Engineer: The target is an SCP2 domain-containing protein from Solirubrobacterales.

Target sequence: MAAEPQVRLGALAPESLAPAVLALVRAGAAREPVLARDLSATVVLRFLEGFPAVRLEFTGASVTVGDHEVLGAPRSVDLTVTGRLPDVLLLVSVPQAAGLPLPSGPRGRAAVARLADGRIELDGPLRLGRRLLTLLAIPA

Starting minibinder sequence: MSEEEIKEKLKKEIRELYEEFKELYKLVKSSIVLGKIAKILIRRINKPDVTIETLEAGIDDFRFLIEELKIKRAKQ

The two are predicted to dock like this:
Amino acid sequence: MAAEPQVRLGALAPESLAPAVLALVRAGAAREPVLARDLSATVVLRFLEGFPAVRLEFTGASVTVGDHEVLGAPRSVDLTVTGRLPDVLLLVSVPQAAGLPLPSGPRGRAAVARLADGRIELDGPLRLGRRLLTLLAIPA
Amino acid sequence: MSEEEIKEKLKKEIRELYEEFKELYKLVKSSIVLGKIAKILIRRINKPDVTIETLEAGIDDFRFLIEELKIKRAKQ
């Protein structure tokens, strides 16, 4: 029996998006508990609109979601996702295959274009990025 | 138009978008993430040091959230 990792809210700065990201992580971990346990990574989400960066720490048994600059120095950062809030939300809102946006319909094509032109940057292993996007996907 | 007049015009527009968001939000179930984001965005405009750039980004952000709700509503 696969146990769902414990998803926790960490330390927050003012105007933090971490509670919204936490809701996504909780829904994703409930849907894909094995994926959530197997990520075993530190991820940073940087929003270009002056929000505090959000850190996700996947340790196997738990996931901590909080503000990157408040949580103290991480041992490492395996993946950084950078973009404007609506671009990042579009990426997790459109239909996906294997953690990549499908170019179906205008919104899917827009998501693909934003990855291609660098409006959304993924700095780290592509496989980790695809697994993260599978986890964070907003259900239809 | 002065900087402060521009800011007040943008804040008024954002408050109007927030009211539209709230009306749509009542009609669409299971949108808790969008609700959390909207509350954060509306609180940002009240900061005394808010910039025109932040306010312009806020308009774009709210228009995106409203479109997401319209899409969800159309599917129910």
């Amino acid at each position: 029996m696969a146990a769902e990792p414990q998803v926790r809210l960490g330390a927050l700065a003012p105007e933090s998006l971490a509670p919204a990201v936490l809701a996504l992580v909780r829904a994703g971990a409930a849907r894909e508990p094995v994926l959530a346990r197997d990520l075993s990574a530190t991820v940073v989400l940087r929003f270009l609109e002056g929000f505090p960066a959000v850190r996700l720490e996947f340790t196997g048994a738990s996931v901590t979601v909080g503000d990157h600059e408040v949580l103290g120095a991480p041992r490492s950062v395996d993946l950084t996702v950078t973009g404007r809030l609506p671009d990042v939300l579009l990426l997790v809102s459109v239909p996906q295959a294997a953690g990549l946006p499908l170019p179906s319909g205008p919104r899917g094509r827009a998501a693909v274009a934003r990855l291609a032109d660098g409006r959304i940057e993924l700095d780290g292993p592509l496989r980790l990025g695809r697994r993260l996007l599978t986890l964070l996907a907003i259900p239809a | 138009m002065s900087e402060e007049e521009i800011k007040e015009k943008l804040k008024k527009e954002i408050r109007e978008l927030y009211e539209e968001f709230k009306e749509l939000y009542k009609l669409v179930k299971s949108s808790i993430v969008l609700g959390k984001i909207a509350k954060i965005l509306i609180r940002r405009i009240n900061k005394p040091d808010v910039t025109i750039e932040t306010l312009e980004a806020g308009i774009d952000d709210f228009r995106f959230l409203i479109e997401e709700l319209k899409i969800k509503r159309a599917k129910q």

Analyst: All structures and binding outcomes here are computed by a model, not measured.

Engineer: The first trial is Arg44→Glu, in the binder's second helix. The arginine lies against the target's Glu15 and Phe51, forms a salt bridge with Glu15 and hydrogen-bonds to the backbone of Glu49. What happens?

Analyst: Predicted binding is much weaker. The binder adopts a different pose, in which Glu44 has no lasting contact with the target. The likely cause is that a negative charge replaces a positive one beside the target's acidic Glu15. The starting sequence remains the working design.

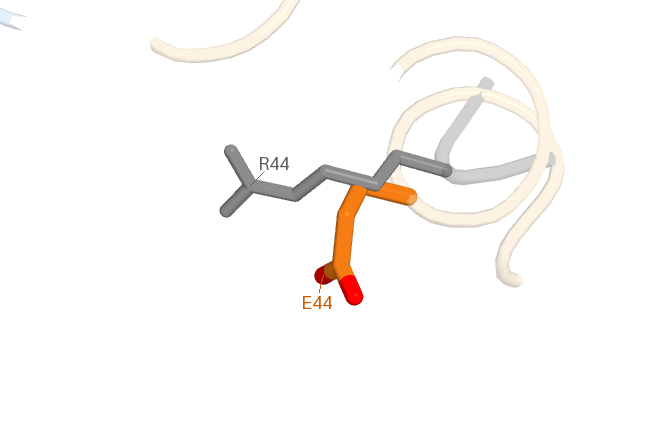
Arg44→Glu, with the old binder overlaid on the new pose and no target residue near enough to draw; in close-ups, the old side chain is gray, the new one orange and target residues blue. These views use one predicted model apiece and draw its polar contacts as dashes; a bond that most other predictions lack is treated as absent in the text.

Engineer: What about Glu68→Gln, in the binder's third helix? The glutamate forms a salt bridge with the target's Arg107.

Analyst: By the model, this version is far less likely to bind. Gln68 still hydrogen-bonds to Arg107, and the binder's Ile40 and Asp61 gain contacts elsewhere. Glutamine is nearly the same size but neutral, so the charge pairing is probably what matters. Glu68 stays.

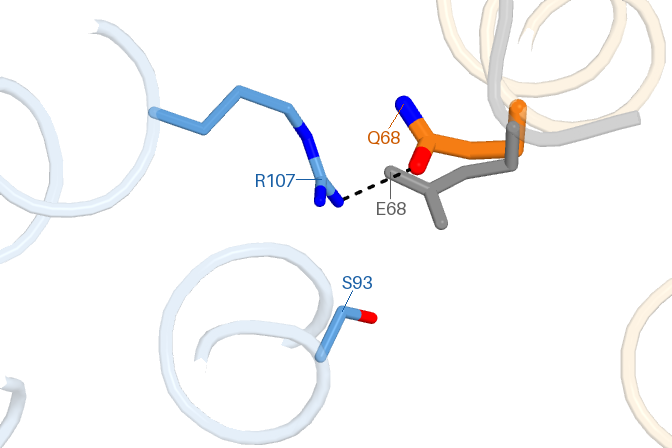
Glu68→Gln, with the target's Ser93 and Arg107.

Engineer: Further along that helix is Lys72→Ile. The lysine only grazes the target's Ile138 and Pro139.

Analyst: Predicted binding is much weaker, so the lysine stays. Ile72 makes no consistent target contact. A short, branched side chain may lack the reach or polar tip needed here, though so faint a lost contact hardly explains the size of the drop.

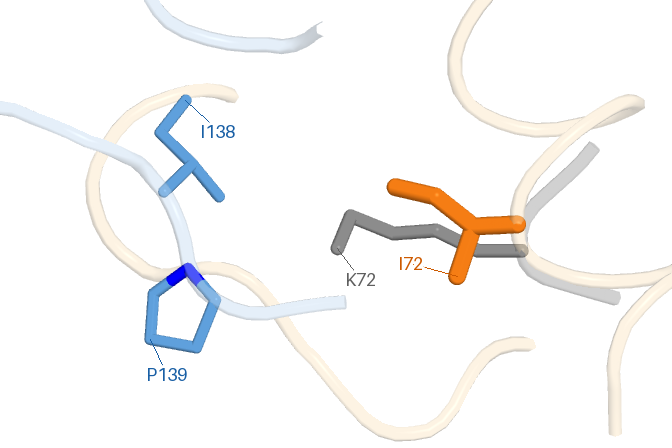
Lys72→Ile, with the target's Ile138 and Pro139.

Engineer: And Ala57→Glu? This alanine, also in the third helix, rests against the target's Glu49.

Analyst: The substitution leaves the binder much less likely to bind, by the model, and is dropped. Glu57 forms a salt bridge with the target's Arg84, but the binder's Asp60 loses its own bridge to that residue. One pairing seems merely to replace another, while adding negative charge near the target's Glu49.

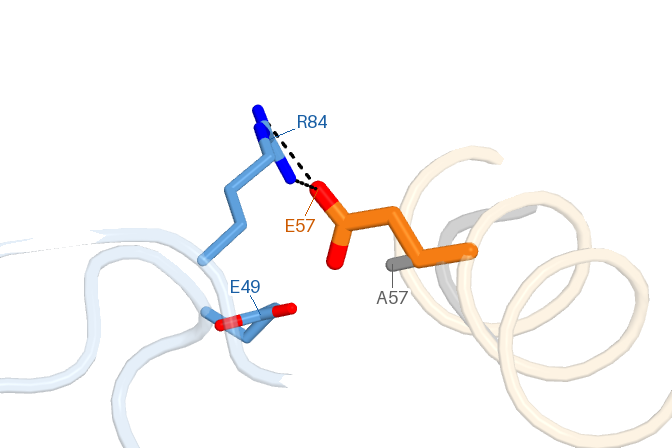
Ala57→Glu, with the target's Glu49 and Arg84.

Engineer: How does Arg44→Met fare? It replaces the binder's link to the target's Glu15, Glu49 and Phe51.

Analyst: Predicted binding is far weaker, and Arg44 stays. The model cannot place this binder reliably, so there are no new contacts to interpret. Methionine is long and flexible, but presumably that cannot make up for arginine's charge and hydrogen-bond donors.

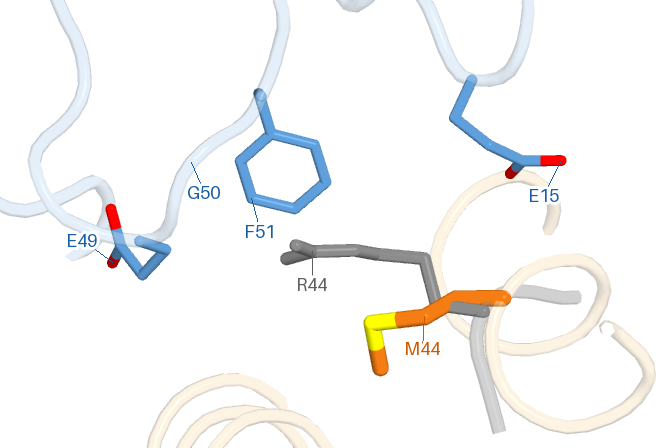
Arg44→Met, with the target's Glu15, Glu49, Gly50 and Phe51.

Engineer: Then Arg44→Trp, putting an aromatic ring where the arginine meets those same target residues?

Analyst: Predicted binding is weaker, though by less than with glutamate or methionine. Trp44 lies against the target's Glu15, Glu49 and Phe51, without the salt bridge or backbone hydrogen bond. Its broad ring probably recovers part of what is lost by covering the same surface. The working design keeps arginine.

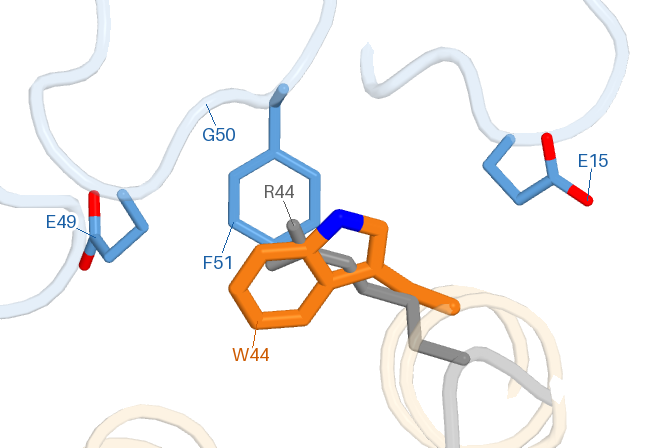
Arg44→Trp, with the target's Glu15, Glu49, Gly50 and Phe51.

Engineer: Next is Leu34→Tyr, in the binder's second helix. The leucine has no regular contact with the target.

Analyst: This one is more likely to bind, by the model, and becomes the working design. Tyr34 settles against the target's Ile138, and the binder's Ile32 gains contact with the target's Ala23. The longer aromatic side chain appears to reach a nonpolar surface that leucine leaves unused.

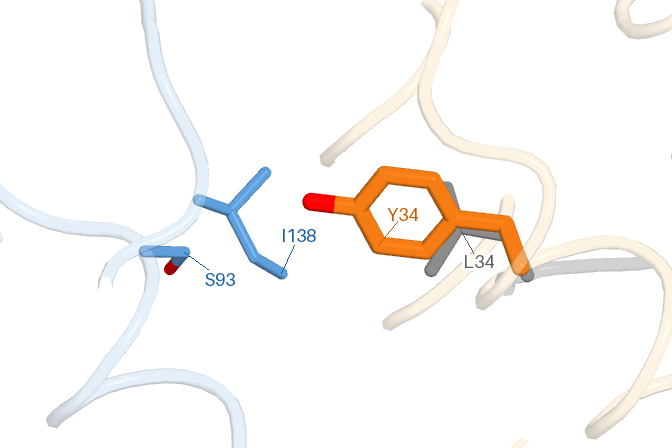
Leu34→Tyr, with the target's Ser93 and Ile138.

Engineer: With Tyr34 in place, what does Arg44→Gln do? The arginine still engages the target's Glu15, Phe51 and the Glu49 backbone.

Analyst: It makes predicted binding much weaker and is not kept. Gln44 touches only Phe51. The binder's Leu41 also loses contact with Phe51, and its Lys47 loses a salt bridge to Glu15. Glutamine can donate hydrogen bonds, but it is probably too short, and too lacking in charge, to hold this patch.

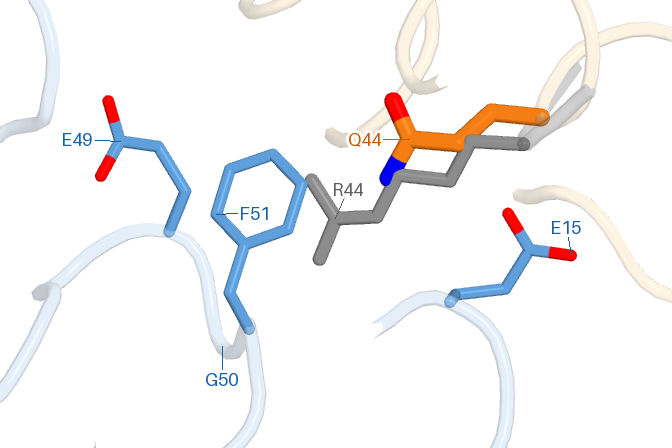
Arg44→Gln, with the target's Glu15, Glu49, Gly50 and Phe51.

Engineer: What of Lys72→Arg? In the working design, the binder's lysine hydrogen-bonds to the backbone of the target's Pro139.

Analyst: Predicted binding is stronger, and Arg72 joins Tyr34 in the working design. It retains the bond to Pro139, while the binder's Tyr34 takes over from Glu68 in hydrogen-bonding to the target's Ser93. Arginine's broader tip may suit backbone carbonyls better, but the contacts change too little to settle the reason.

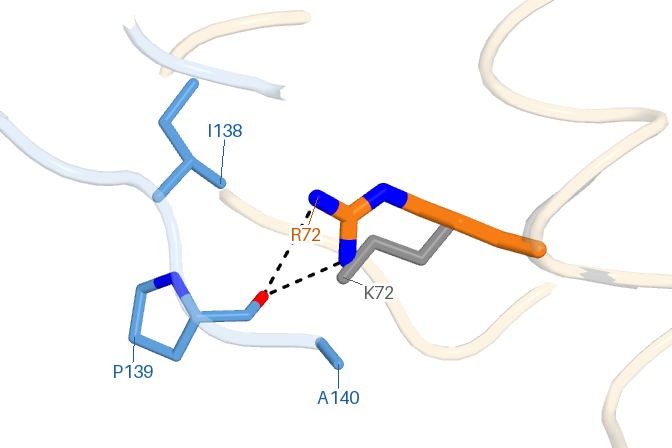
Lys72→Arg, with the target's Ile138, Pro139 and Ala140.

Engineer: Now Ser30→Asn, in the loop before the binder's second helix. The serine makes no sustained target contact.

Analyst: By the model, it is less likely to bind, so Ser30 stays. Asn30 just brushes the target's Ala140. The binder's Ile32 and Val33 lose contact with the target's Ala23, and Tyr34 loses its bond to Ser93, although Val33 and Ile40 find other contacts. The second helix may shift for little return from the asparagine.

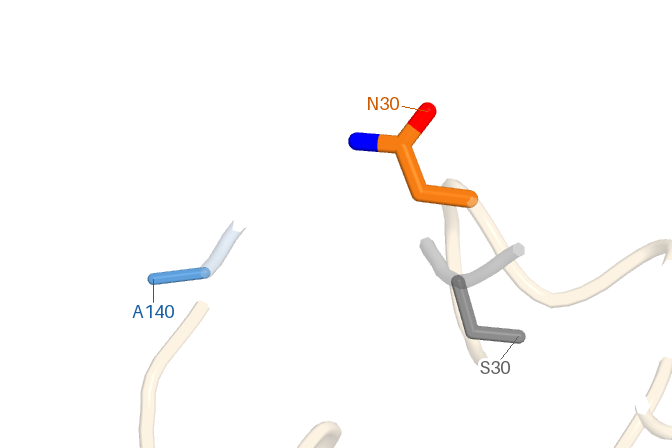
Ser30→Asn, with the target's Ala140.

Engineer: And Arg72→Glu, where the binder's arginine bonds to the target's Pro139 backbone?

Analyst: Much weaker predicted binding follows, and Arg72 remains. Glu72 holds no stable contact, and the hydrogen bond to the target's Ser93 passes from the binder's Tyr34 back to Glu68. Like isoleucine, glutamate's side chain cannot donate a hydrogen bond to a carbonyl, which suggests this position needs a long, positive donor.

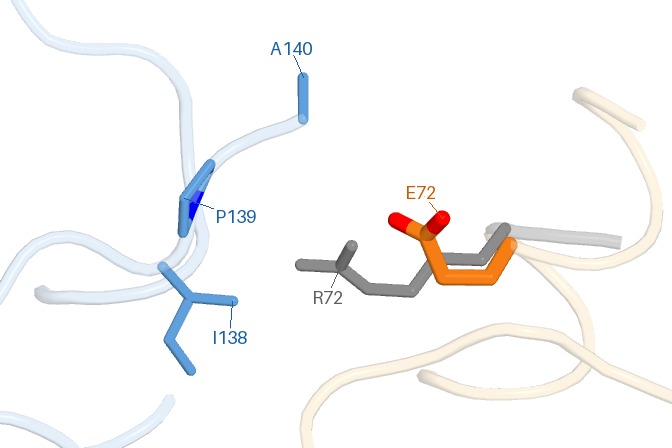
Arg72→Glu, with the target's Ile138, Pro139 and Ala140.

Engineer: The next trial combines Ser30→Asn + Lys36→Ile + Ile37→Val. Ser30 has no settled contact. In the binder's second helix, Lys36 rests on the target's Ala20 and Ala23, and Ile37 on Ala20 and Leu89.

Analyst: Together they give weaker predicted binding, and none is kept. Asn30 skims the target's Ile138, Pro139 and Ala140, Ile36 meets Pro19 and Ala20, and Val37 retains only Leu89. The binder also loses Asp60's salt bridge and the contacts made by Ile32 and Ala57. The smaller valine may underfill its place, but the trial cannot assign blame to any one substitution.

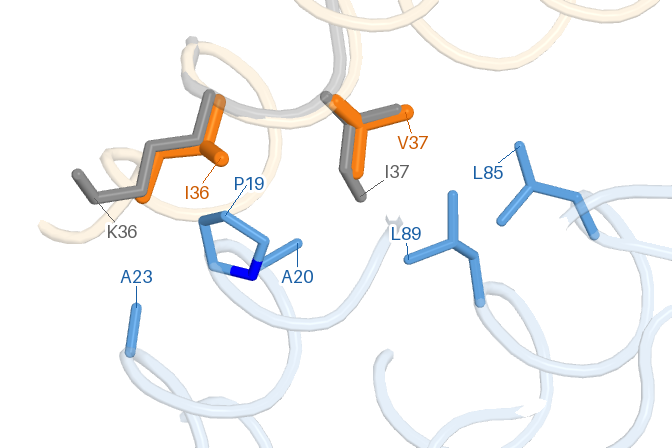
Lys36→Ile + Ile37→Val, with the target's Pro19, Ala20, Ala23, Leu85 and Leu89.

Engineer: Arg44→Gln comes up again, now alongside Tyr34 and Arg72. The binder's Arg44 has the same contacts with the target's Glu15, Glu49 and Phe51.

Analyst: Again the binder is far less likely to bind, by the model, and Arg44 stays. Gln44 reaches only Phe51. This time no other contacts are lost, which points more directly to the arginine's own interactions as the cause.

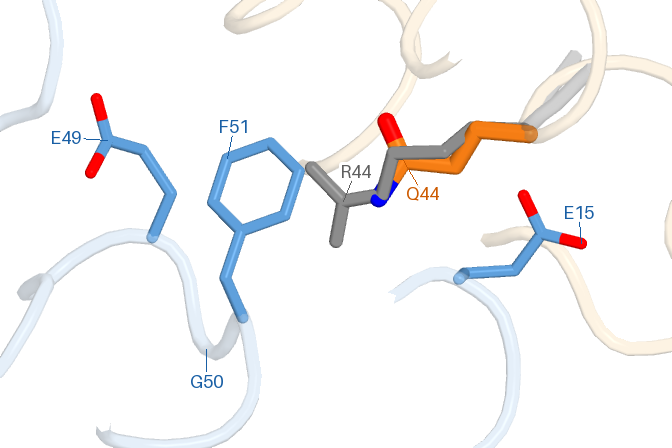
Arg44→Gln, with the target's Glu15, Glu49, Gly50 and Phe51.

Engineer: What about Ser31→Val + Lys47→Gly + Phe64→Ile? In the binder's loops, Ser31 grazes the target's Ile138 and Lys47 lies against Glu15. Phe64, in the third helix, covers the target's Pro86, Leu89 and Leu90.

Analyst: Predicted binding is much weaker, and the working design is unchanged. Val31 still only grazes Ile138, Gly47 has no persistent contact, and Ile64 reaches just Pro86. The binder's Ile37 also loses Leu89, while Tyr34 gains it. Removing the large ring from a hydrophobic patch is a plausible cause, but the glycine could contribute too, and neither is tested alone.

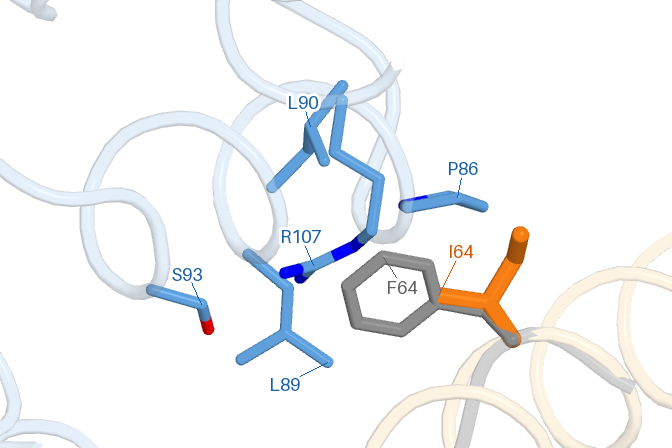
Phe64→Ile, with the target's Pro86, Leu89, Leu90, Ser93 and Arg107.

Engineer: Then comes Ser30→Asn + Lys36→Ile + Asp61→Thr. Ser30 has no regular partner, and Lys36 sits on the target's Ala20 and Ala23. Asp61, in the binder's third helix, lightly touches the target's Arg84, Leu85 and Pro86.

Analyst: Predicted binding is stronger, and all three enter the working design. Asn30 hydrogen-bonds to the backbone of the target's Ala140, Ile36 lies on Pro19 and Ala20, and Thr61 rests against Leu85. The binder's Val33 trades the target's Ala23 for Ala20 and Ile138. Isoleucine and threonine may suit these nonpolar surfaces better than charged residues do. Thr61 is the new ingredient relative to the earlier Asn30 and Ile36 combination, but that one also carried Val37, so the credit belongs to the set.

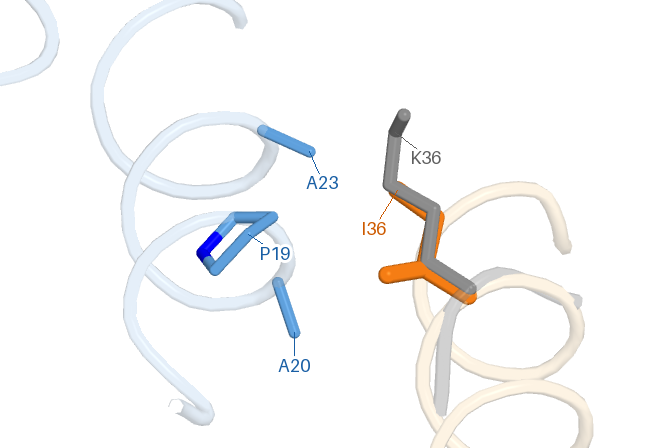
Lys36→Ile, with the target's Pro19, Ala20 and Ala23.

Engineer: How about Glu23→Lys, in the binder's first helix? The glutamate has no steady partner on the target.

Analyst: Predicted binding is essentially unchanged, and the working design keeps Glu23. Lys23 finds no partner either, so the position probably lies too far from the interface for its charge to matter.

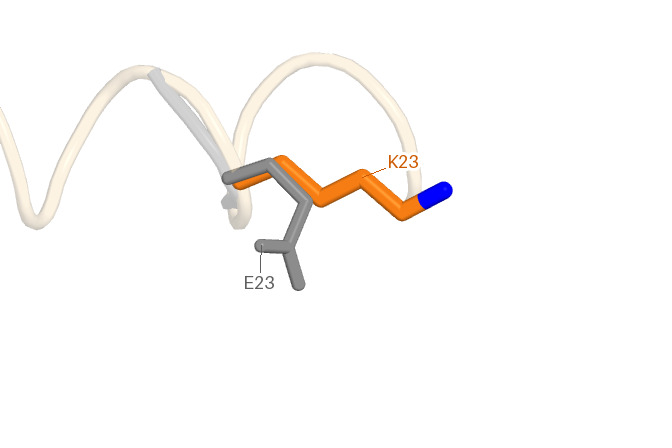
Glu23→Lys, with no target residue near enough to draw.

Engineer: And Thr61→Trp? The binder's threonine sits against the target's Leu85.

Analyst: That design is less likely to bind, by the model, so Thr61 stays. Trp61 hydrogen-bonds to the target's Glu49 and lies against Glu49, Phe51 and Pro86, and the binder's Leu41 gains contacts nearby. However, the binder's Val33 loses the target's Ile138, and Tyr34 loses its bond to Ser93. The bulky ring may improve the local fit at the expense of another part of the interface.

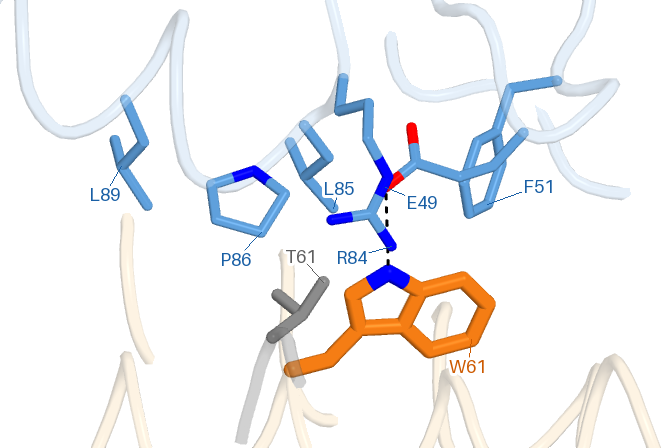
Thr61→Trp, with the target's Glu49, Phe51, Arg84, Leu85, Pro86 and Leu89.

Engineer: Which design is best overall?

Analyst: The one carrying Ser30→Asn + Leu34→Tyr + Lys36→Ile + Asp61→Thr + Lys72→Arg. Its predicted binding is much stronger than the starting design's, and the model is confident in its interface.

Final sequence: MSEEEIKEKLKKEIRELYEEFKELYKLVKNSIVYGIIAKILIRRINKPDVTIETLEAGIDTFRFLIEELKIRRAKQ

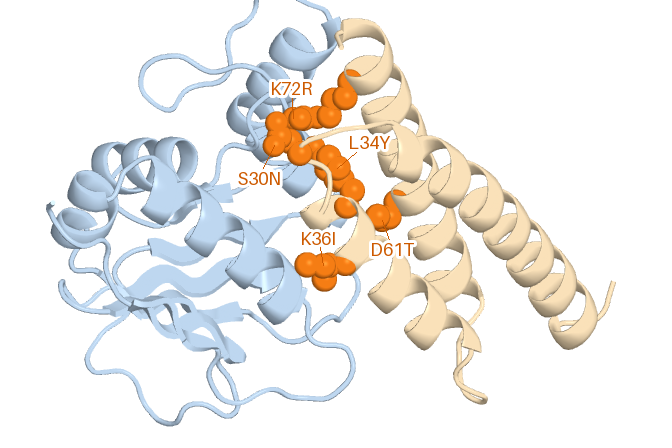
The whole final complex, with the target pale blue, the binder pale orange and side chains that differ from the start as orange spheres.

Engineer: So what does this target want from a binder?

Analyst: The predictions favor a hydrophobic center with specific polar contacts around it. The binder's Val33, Ile36, Ile37 and Ile40 cover the target's surface from Leu17 to Leu24, while Phe64 covers Pro86, Leu89 and Leu90. Tyrosine at binder position 34 reaches the target's Ile138 and Ser93.

Around that center, they favor arginine at binder position 44 for the target's Glu15 and Glu49 backbone, glutamate at 68 for Arg107, and a long positive donor at 72, preferably arginine, for the backbone near Pro139. The binder's Lys47 and Asp60 add salt bridges to Glu15 and Arg84. Asn30, Ile36 and Thr61 are supported only as a group.

The predictions disfavor every tested replacement of the binder's Arg44, removing the charge at 68, isoleucine or glutamate at 72, glutamate at 57 and tryptophan at 61. Smaller side chains at 37, 47 and 64 also look risky, though they appear only in combinations. Above all, they suggest avoiding a new contact that costs an established one elsewhere.